# Designing a minibinder against a calcineurin-like phosphoesterase domain

A bulky tryptophan from a helix near the start of the target lies against the binder's opening strand. The target is a calcineurin-like phosphoesterase domain-containing protein from Deltaproteobacteria bacterium CG11_big_fil_rev_8_21_14_0_20_45_16, and the binder has 79 residues. Nothing here was tested in a laboratory: all structures and changes in binding are computed.

Target sequence: MADRRWKSVVGDDDTVYYLGDFALANRAVEVFGPRLNGQKYLIMGNHDTCHPRHKKRALLGREIYEAAGFQMFELARTLEIGGQQVLLNHMPYLSEEPSPDGYQPKFKELRSKAEGRWLLHGHIHEKWKIKNRMVNVGVDVWDFYPVPMTEIEKILLQS

Starting design: RIVLIAHGGGLRLYTVQPSPRDEYLDDAQELGVDIDPEVQRLIDELVEAVYNDEPQEKIVRLVNEIYDLMEELVRRARQ

Co-folded model of the target and the binder:
Amino acid sequence: MADRRWKSVVGDDDTVYYLGDFALANRAVEVFGPRLNGQKYLIMGNHDTCHPRHKKRALLGREIYEAAGFQMFELARTLEIGGQQVLLNHMPYLSEEPSPDGYQPKFKELRSKAEGRWLLHGHIHEKWKIKNRMVNVGVDVWDFYPVPMTEIEKILLQS
Amino acid sequence: RIVLIAHGGGLRLYTVQPSPRDEYLDDAQELGVDIDPEVQRLIDELVEAVYNDEPQEKIVRLVNEIYDLMEELVRRARQ
């Protein structure tokens, strides 16, 4: 599914920012990673085996993701989009509103603080598409297609 | 041209409908049950089926088998 939709819209000269999770298992990375077009950059998700949270397993994970054509940069990254510095992180921002029972989301240490910048993220599947200067670029809310930068630019202009 | 994509993990990358069972994946990775040899064998079978464009009902069956096994292994590890 993602392989076919990726190939249908991503050419060999395109640049892809994958905000994780690409795969649960190293085998899937080995088989599907090399088949995906473009210059592939990975902002690691919490399930990607290359993620530092997996400790010793991450060493092998990084080798496998790299061999599959991913450049793995960081857990968060900033890009200039539409004249603004936009944050990329697999995780949404920390919630600014406390839950009624004091619950805090998992992986607080992986989340960036909201400081007025727009954030592009994944992780939450279909819970929202746009919320509080966050854009979910997860396939679940984009009909299982990658999101063109032009779509992000439109969203930023409307704000 | 630049494009962006993300996923929240799980086996739904293989065209399986969204499943609430994906929430066990954090626990499975923390407990190491995802590297159990039988879990890995089923994952290999799933990857091969997806690579070969096998029927969706087989892919769904394999996904469910993997979840069934991982959930059982998580339960055992927590005893």

The binder's strand runs past that tryptophan, Trp6, pairing with target Thr15, Tyr17 and Leu19 on one side and Val147 and Met149 on the other. The binder's first helix lies by target His125, its second by His47, and its third by Phe32. Each variant is compared with the working design, the best one up to that point.

## Aspartate 27 to lysine, tyrosine 51 to threonine

What happens with aspartate 27 to lysine in the second helix and tyrosine 51 to threonine in the third?

Result: Predicted affinity falls sharply. Binder Tyr51 rests against target Val31, Phe32 and Arg35, which the short threonine only grazes. Neither residue at 27 makes a lasting contact, but binder Asp26 next door loses its hydrogen bonds to target Asn46 and His47, so either substitution could contribute.

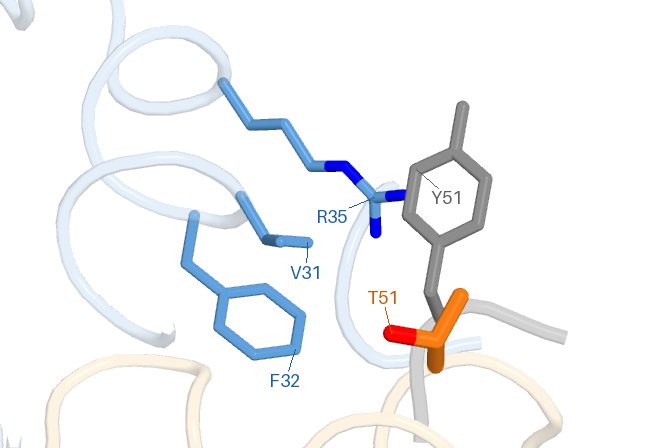
Tyrosine 51 to threonine beside target Val31, Phe32 and Arg35, with the old side chain gray, the new one orange and target residues blue. The close-ups each come from a single predicted structure, whose polar contacts are dashed; the text counts only contacts that most of the models share.

## Glutamine 29 to tyrosine, aspartate 34 to proline

How does the design respond to glutamine 29 to tyrosine in the second helix, with aspartate 34 to proline in the following loop?

Result: It is predicted to bind more weakly. Tyrosine keeps the glutamine's contact with target Leu24 and His47, but loses His54 and the hydrogen bond to the His47 backbone. Uncharged proline gives up the salt bridge to target Arg57.

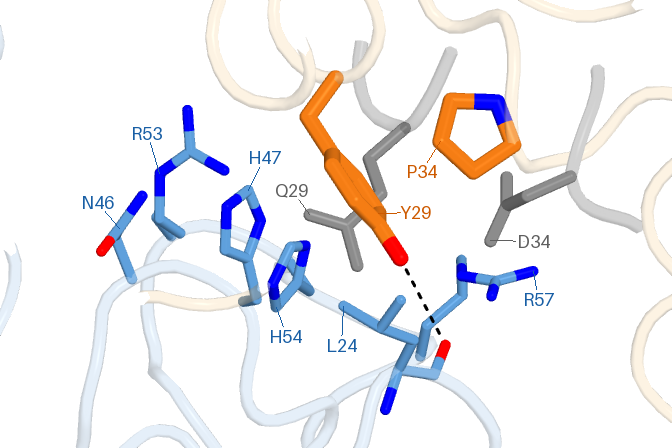
Glutamine 29 to tyrosine and aspartate 34 to proline, with target Leu24, His47, His54 and Arg57.

## Arginine 12 to threonine, valine 47 to leucine

What comes of arginine 12 to threonine in the first helix and valine 47 to leucine in the third?

Result: Predicted affinity barely moves, and the variant is not kept. Threonine loses the arginine's hydrogen bond to target His125 and salt bridges to Glu126 and Asp140. Leucine still meets target Arg27, Ala28 and Phe32, though not Val31. New contacts elsewhere may compensate, or those salt bridges may be worth little.

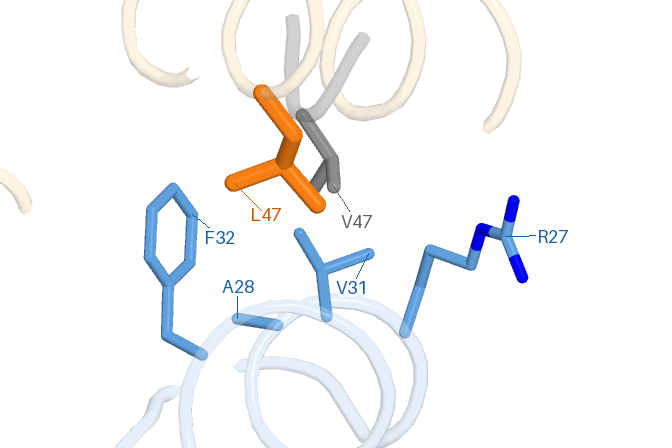
Valine 47 to leucine among target Arg27, Ala28, Val31 and Phe32.

## Aspartate 26 to asparagine, glutamate 30 to arginine

How does the second helix take aspartate 26 to asparagine and glutamate 30 to arginine?

Result: A weaker binder is expected. The binder shifts, and position 26 leaves target Asn46, His47, Lys106 and Phe107 to brush Met1 and Arg4. Position 30 loses its salt bridge to target Arg53. Making this helix more positive probably suits its basic surroundings poorly.

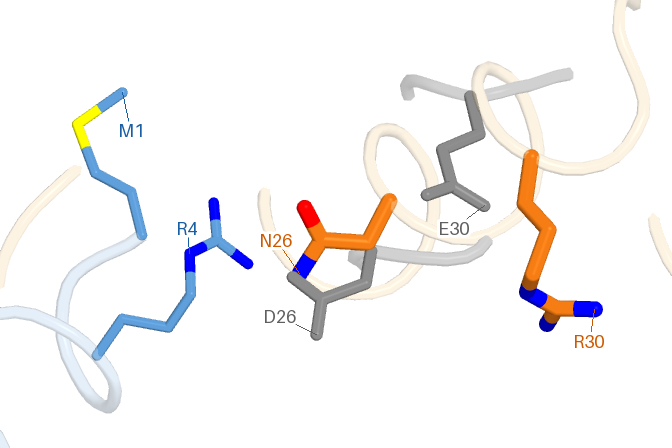
Aspartate 26 to asparagine and glutamate 30 to arginine, with target Met1 and Arg4 and the old binder overlaid on the new pose.

## Isoleucine 5 to threonine, glutamine 29 to leucine

What follows from isoleucine 5 to threonine in the strand and glutamine 29 to leucine in the second helix?

Result: Predicted affinity falls. Threonine preserves the strand pairing and contact with target Trp6, Tyr18 and Pro146, losing Val139. Leucine, whose side chain cannot hydrogen bond, retains only target His47. Nearby, binder Asp26 and Glu30 lose their salt bridges.

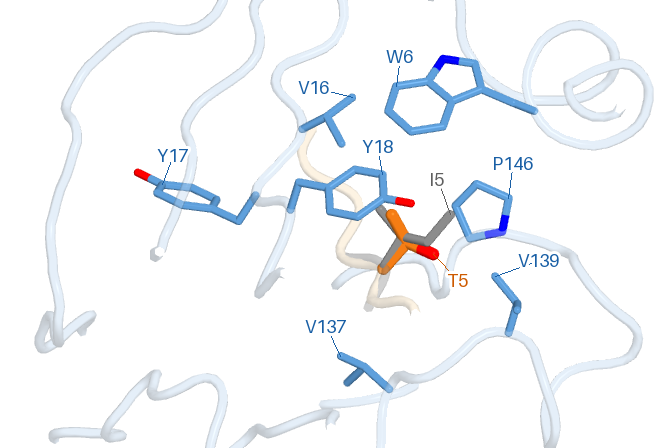
Isoleucine 5 to threonine near target Trp6, Tyr18, Val139 and Pro146.

## Isoleucine 5 to threonine, alanine 6 to threonine

And if isoleucine 5 to threonine comes with alanine 6 to threonine, just past the strand?

Result: The variant is predicted to bind about as tightly as the working design, which stays. Binder Thr5 behaves as before. Thr6 adds contact with target Tyr18 and a hydrogen bond to the Gly20 backbone, but loses the backbone bond to Val137. This suggests that Leu29 was the costlier substitution in the previous variant.

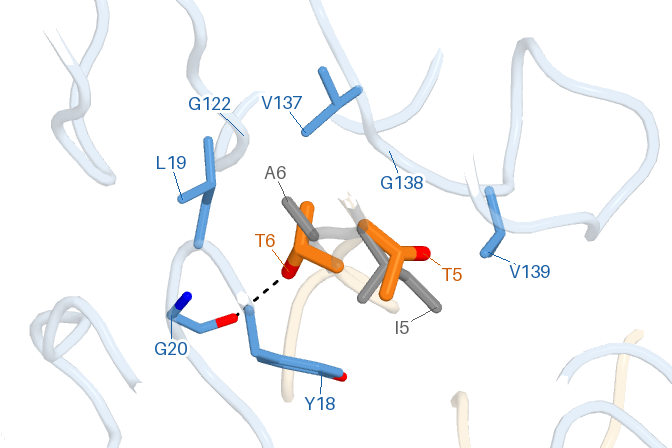
Isoleucine 5 to threonine and alanine 6 to threonine, with target Tyr18, Leu19, Gly20, Val137 and Val139.

## Aspartate 22 to proline, glutamine 29 to leucine

What do aspartate 22 to proline and glutamine 29 to leucine, both in the second helix, do together?

Result: The design is expected to be a much weaker binder. Leucine again keeps only target His47, and binder Asp26 again loses its hydrogen bond to target Asn46. Binder Asp22 hardly reaches target His125, so any cost of proline may lie in backbone shape.

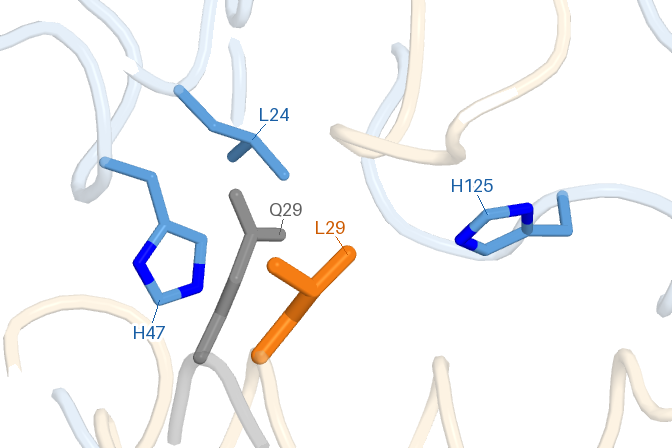
Glutamine 29 to leucine, with target Leu24, His47 and His125 and the old binder overlaid on the new pose.

## Valine 3 to tyrosine, valine 16 to arginine

How does the binder fare with valine 3 to tyrosine in the strand and valine 16 to arginine in a loop?

Result: Predicted affinity rises, and this becomes the working design. Tyrosine keeps the strand pairing and contact with target Pro146, Val147 and Pro148. It also reaches Val9, Val10 and Asp14, and hydrogen bonds to the Val9 backbone, a bond that binder Arg1 gives up along with its salt bridge to target Asp14. Arginine 16 gains contact with target Phe144, despite the like charge of target Arg5 nearby. The ring's fuller fit is a plausible cause, but neither substitution is tested alone.

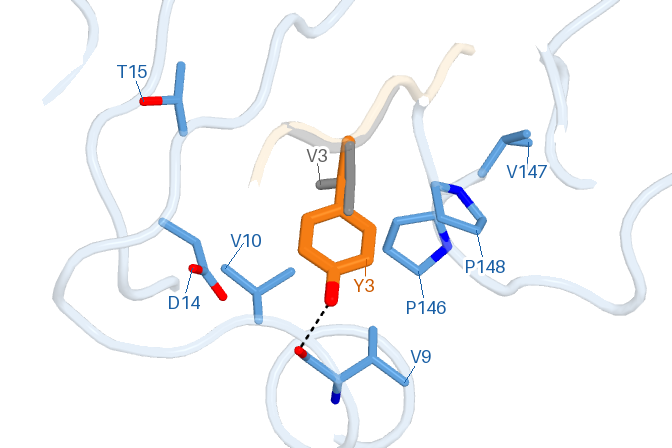
Valine 3 to tyrosine among target Val9, Val10, Asp14, Pro146 and Pro148.

## Histidine 7 to methionine, valine 47 to glutamine

What is the effect of histidine 7 to methionine, in the loop after the strand, with valine 47 to glutamine in the third helix?

Result: The variant is predicted to bind far more weakly. Methionine keeps the backbone bonds to target Gly20 and Asp21 and adds contact with Tyr18. Glutamine still touches target Ala28 and Phe32, but binder Ile43 and Val50 lose their contacts with target Ala25 and Phe32. Since leucine was tolerated at 47, a polar group may be unsettling this largely hydrophobic patch.

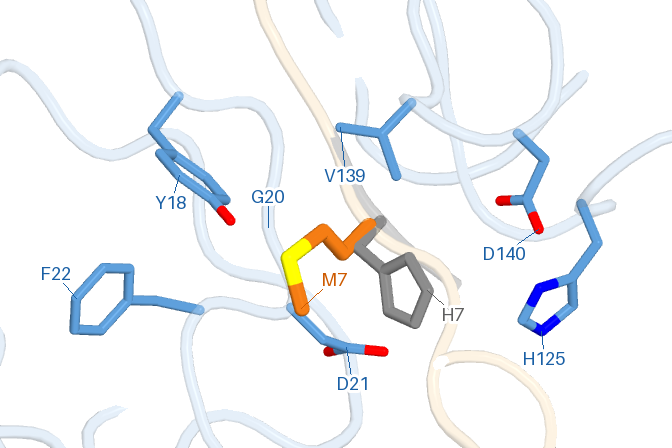
Histidine 7 to methionine near target Tyr18, Gly20, Asp21 and Val139.

## Isoleucine 2 to serine, glutamine 29 to glutamate

Where do isoleucine 2 to serine in the strand and glutamine 29 to glutamate in the second helix lead?

Result: There is a steep fall in predicted affinity. Serine holds on to target Met149 but no longer covers Tyr17. Glutamate trades hydrogen bonds to target His47 for one to His54 and a salt bridge to Arg53. That trade looks reasonable, which casts suspicion on the lost hydrophobic side chain at 2 without proving it responsible.

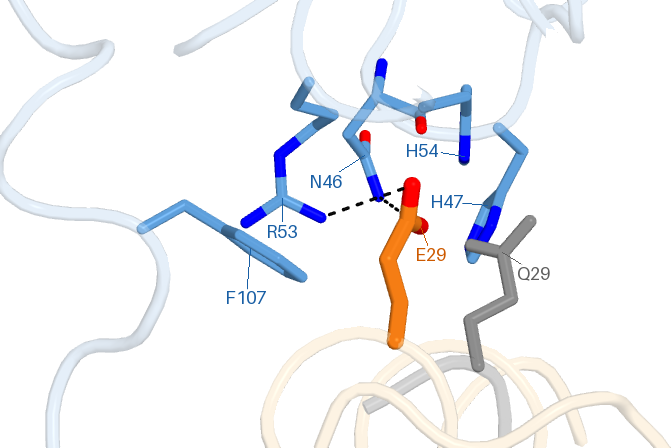
Glutamine 29 to glutamate, with target His47, Arg53, His54 and Phe107 and the old binder overlaid on the new pose.

## Arginine 16 to tryptophan, glutamate 30 to phenylalanine

What about arginine 16 to tryptophan in the loop and glutamate 30 to phenylalanine in the second helix?

Result: Weaker binding is predicted. Tryptophan removes the like-charge pairing with target Arg5 and touches Met1, Ala2 and Phe144. Phenylalanine, however, finds no stable partner and forfeits the salt bridge to target Arg53, perhaps outweighing those gains.

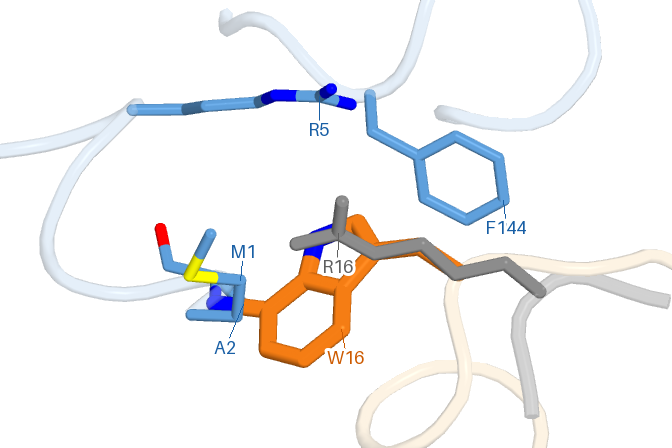
Arginine 16 to tryptophan near target Met1, Ala2, Arg5 and Phe144.

## Arginine 1 to methionine, isoleucine 5 to glycine

What happens with arginine 1 to methionine at the binder's tip and isoleucine 5 to glycine in the strand?

Result: Predicted affinity is essentially unchanged, so the working design stays. Methionine keeps the backbone bonds and adds contact with target Thr150. Glycine loses all packing against target Trp6, Tyr18, Val139 and Pro146, yet still pairs with Tyr17 and Leu19. The backbone seems to matter more here than the isoleucine side chain.

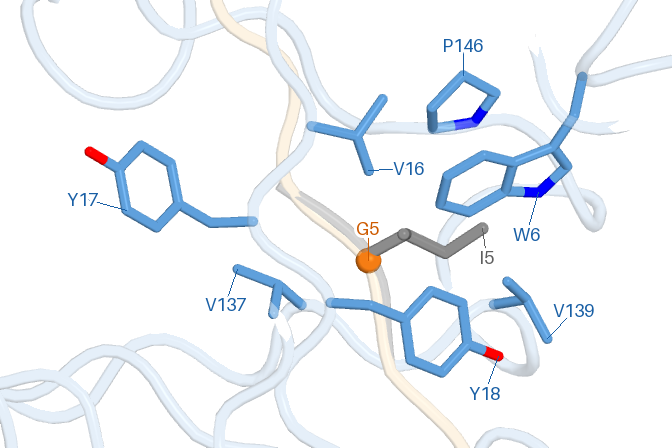
Isoleucine 5 to glycine beside target Trp6, Tyr18, Val139 and Pro146.

## Isoleucine 5 to arginine, glutamine 29 to aspartate

How do isoleucine 5 to arginine in the strand and glutamine 29 to aspartate in the second helix play out?

Result: The variant is expected to be a stronger binder and becomes the working design. The binder's new arginine lies along target Trp6, Tyr18 and Val139 and hydrogen bonds to the Phe144 backbone. Aspartate gives up hydrogen bonds to target His47 but still touches it, meets Phe107, hydrogen bonds to Asn46 and forms a salt bridge with Arg53. Glutamate made that bridge too, so charge alone does not explain the gain, and either substitution may be responsible.

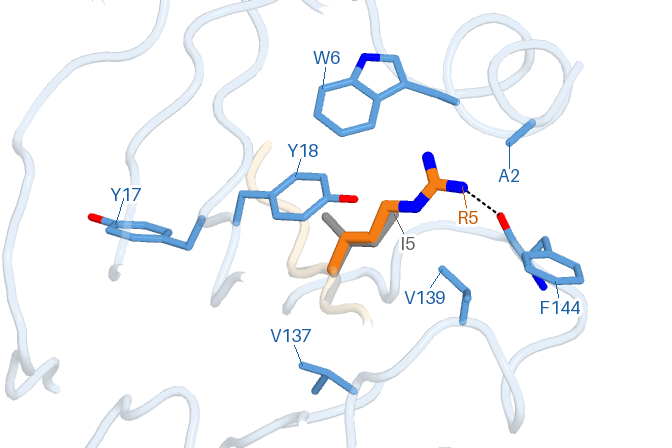
Isoleucine 5 to arginine among target Trp6, Tyr18, Val139 and Phe144.

## Aspartate 44 to asparagine, glutamate 48 to aspartate

What changes with aspartate 44 to asparagine and glutamate 48 to aspartate in the third helix?

Result: Predicted affinity holds level, and neither substitution is carried forward. Both positions still meet target Arg27, and the shorter acid at 48 preserves the salt bridge.

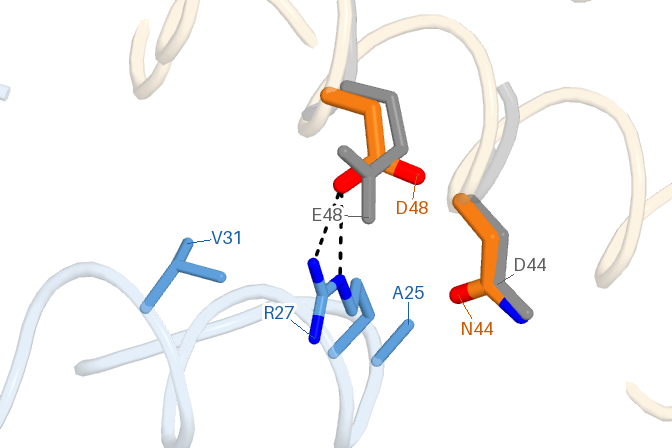
Aspartate 44 to asparagine and glutamate 48 to aspartate near target Arg27.

## Aspartate 29 to proline, glutamate 48 to aspartate

And if glutamate 48 to aspartate is paired with aspartate 29 to proline in the second helix?

Result: Predicted affinity falls drastically, and the complex cannot be modelled with confidence. Binder Asp48 was just tolerated, which points to proline. It cannot supply the aspartate's side-chain bonds to target Asn46 and Arg53, and it tends to break helices.

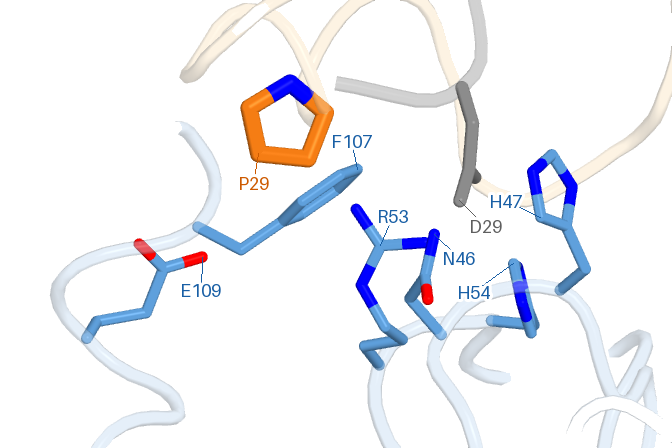
Aspartate 29 to proline near target Asn46, His47, Arg53 and Phe107, with the variant overlaid on the earlier design's pose.

## Leucine 4 to valine, aspartate 26 to glutamate

What do leucine 4 to valine in the strand and aspartate 26 to glutamate in the second helix bring?

Result: The design is predicted to bind more weakly. The shorter valine keeps target Leu120, Val137 and Ile152 and gains Val147, but loses Tyr17, Leu88 and Met149, probably underfilling this hydrophobic pocket. Glutamate retains the hydrogen bonds to target Asn46 and His47 but loses Phe107, so it may share the cost.

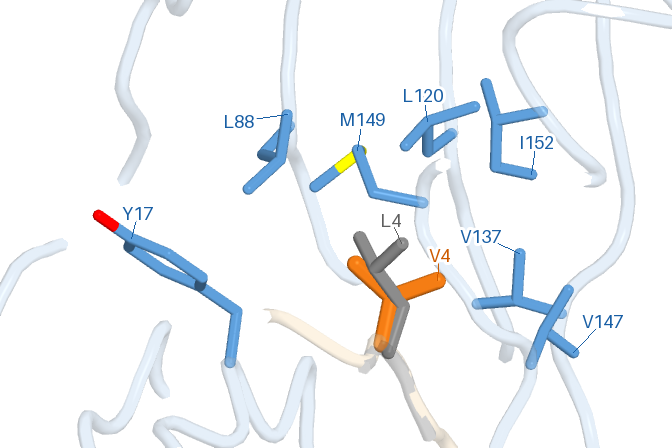
Leucine 4 to valine among target Tyr17, Leu88, Leu120, Val137 and Met149.

## What this target wants from a binder

The best design carries valine 3 to tyrosine, isoleucine 5 to arginine, valine 16 to arginine and glutamine 29 to aspartate. It is predicted to bind far more tightly than the starting design, with a confidently modelled interface.

Best design: RIYLRAHGGGLRLYTRQPSPRDEYLDDADELGVDIDPEVQRLIDELVEAVYNDEPQEKIVRLVNEIYDLMEELVRRARQ

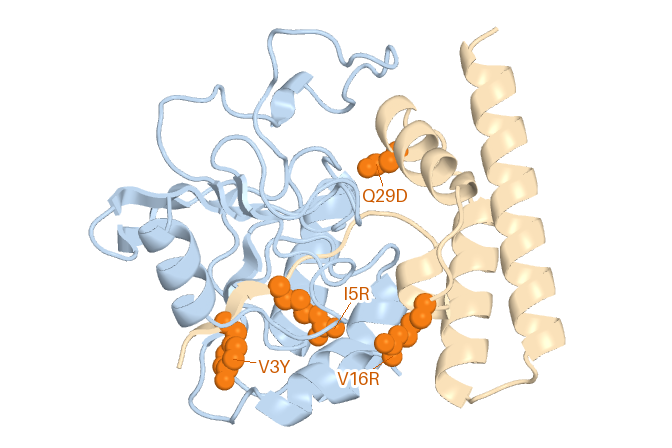
The whole final complex, with the target pale blue, the binder pale orange and side chains that differ from the start as orange spheres.

Because substitutions came in pairs, preferences at single positions are inferences. The predictions favor a binder strand paired with the target on both edges, with a hydrophobic residue at 2, tyrosine at 3 and leucine filling the pocket at 4. Position 5 tolerates small residues, though the best design uses arginine to reach the target's Phe144 backbone. Binder Arg16 also touches that phenylalanine.

In the second helix, they favor acids facing the target's Asn46, His47, Arg53 and Lys106, particularly aspartates at 26 and 29 and glutamate at 30. In the third, they favor valine or leucine at 47 and tyrosine at 51 against the target helix bearing Ala28 and Phe32, with either acid at 48.

They weigh against shrinking binder positions 2, 4 or 51, placing a polar residue at 47 or a hydrophobic one at 29 or 30, and adding positive charge or proline to the second helix.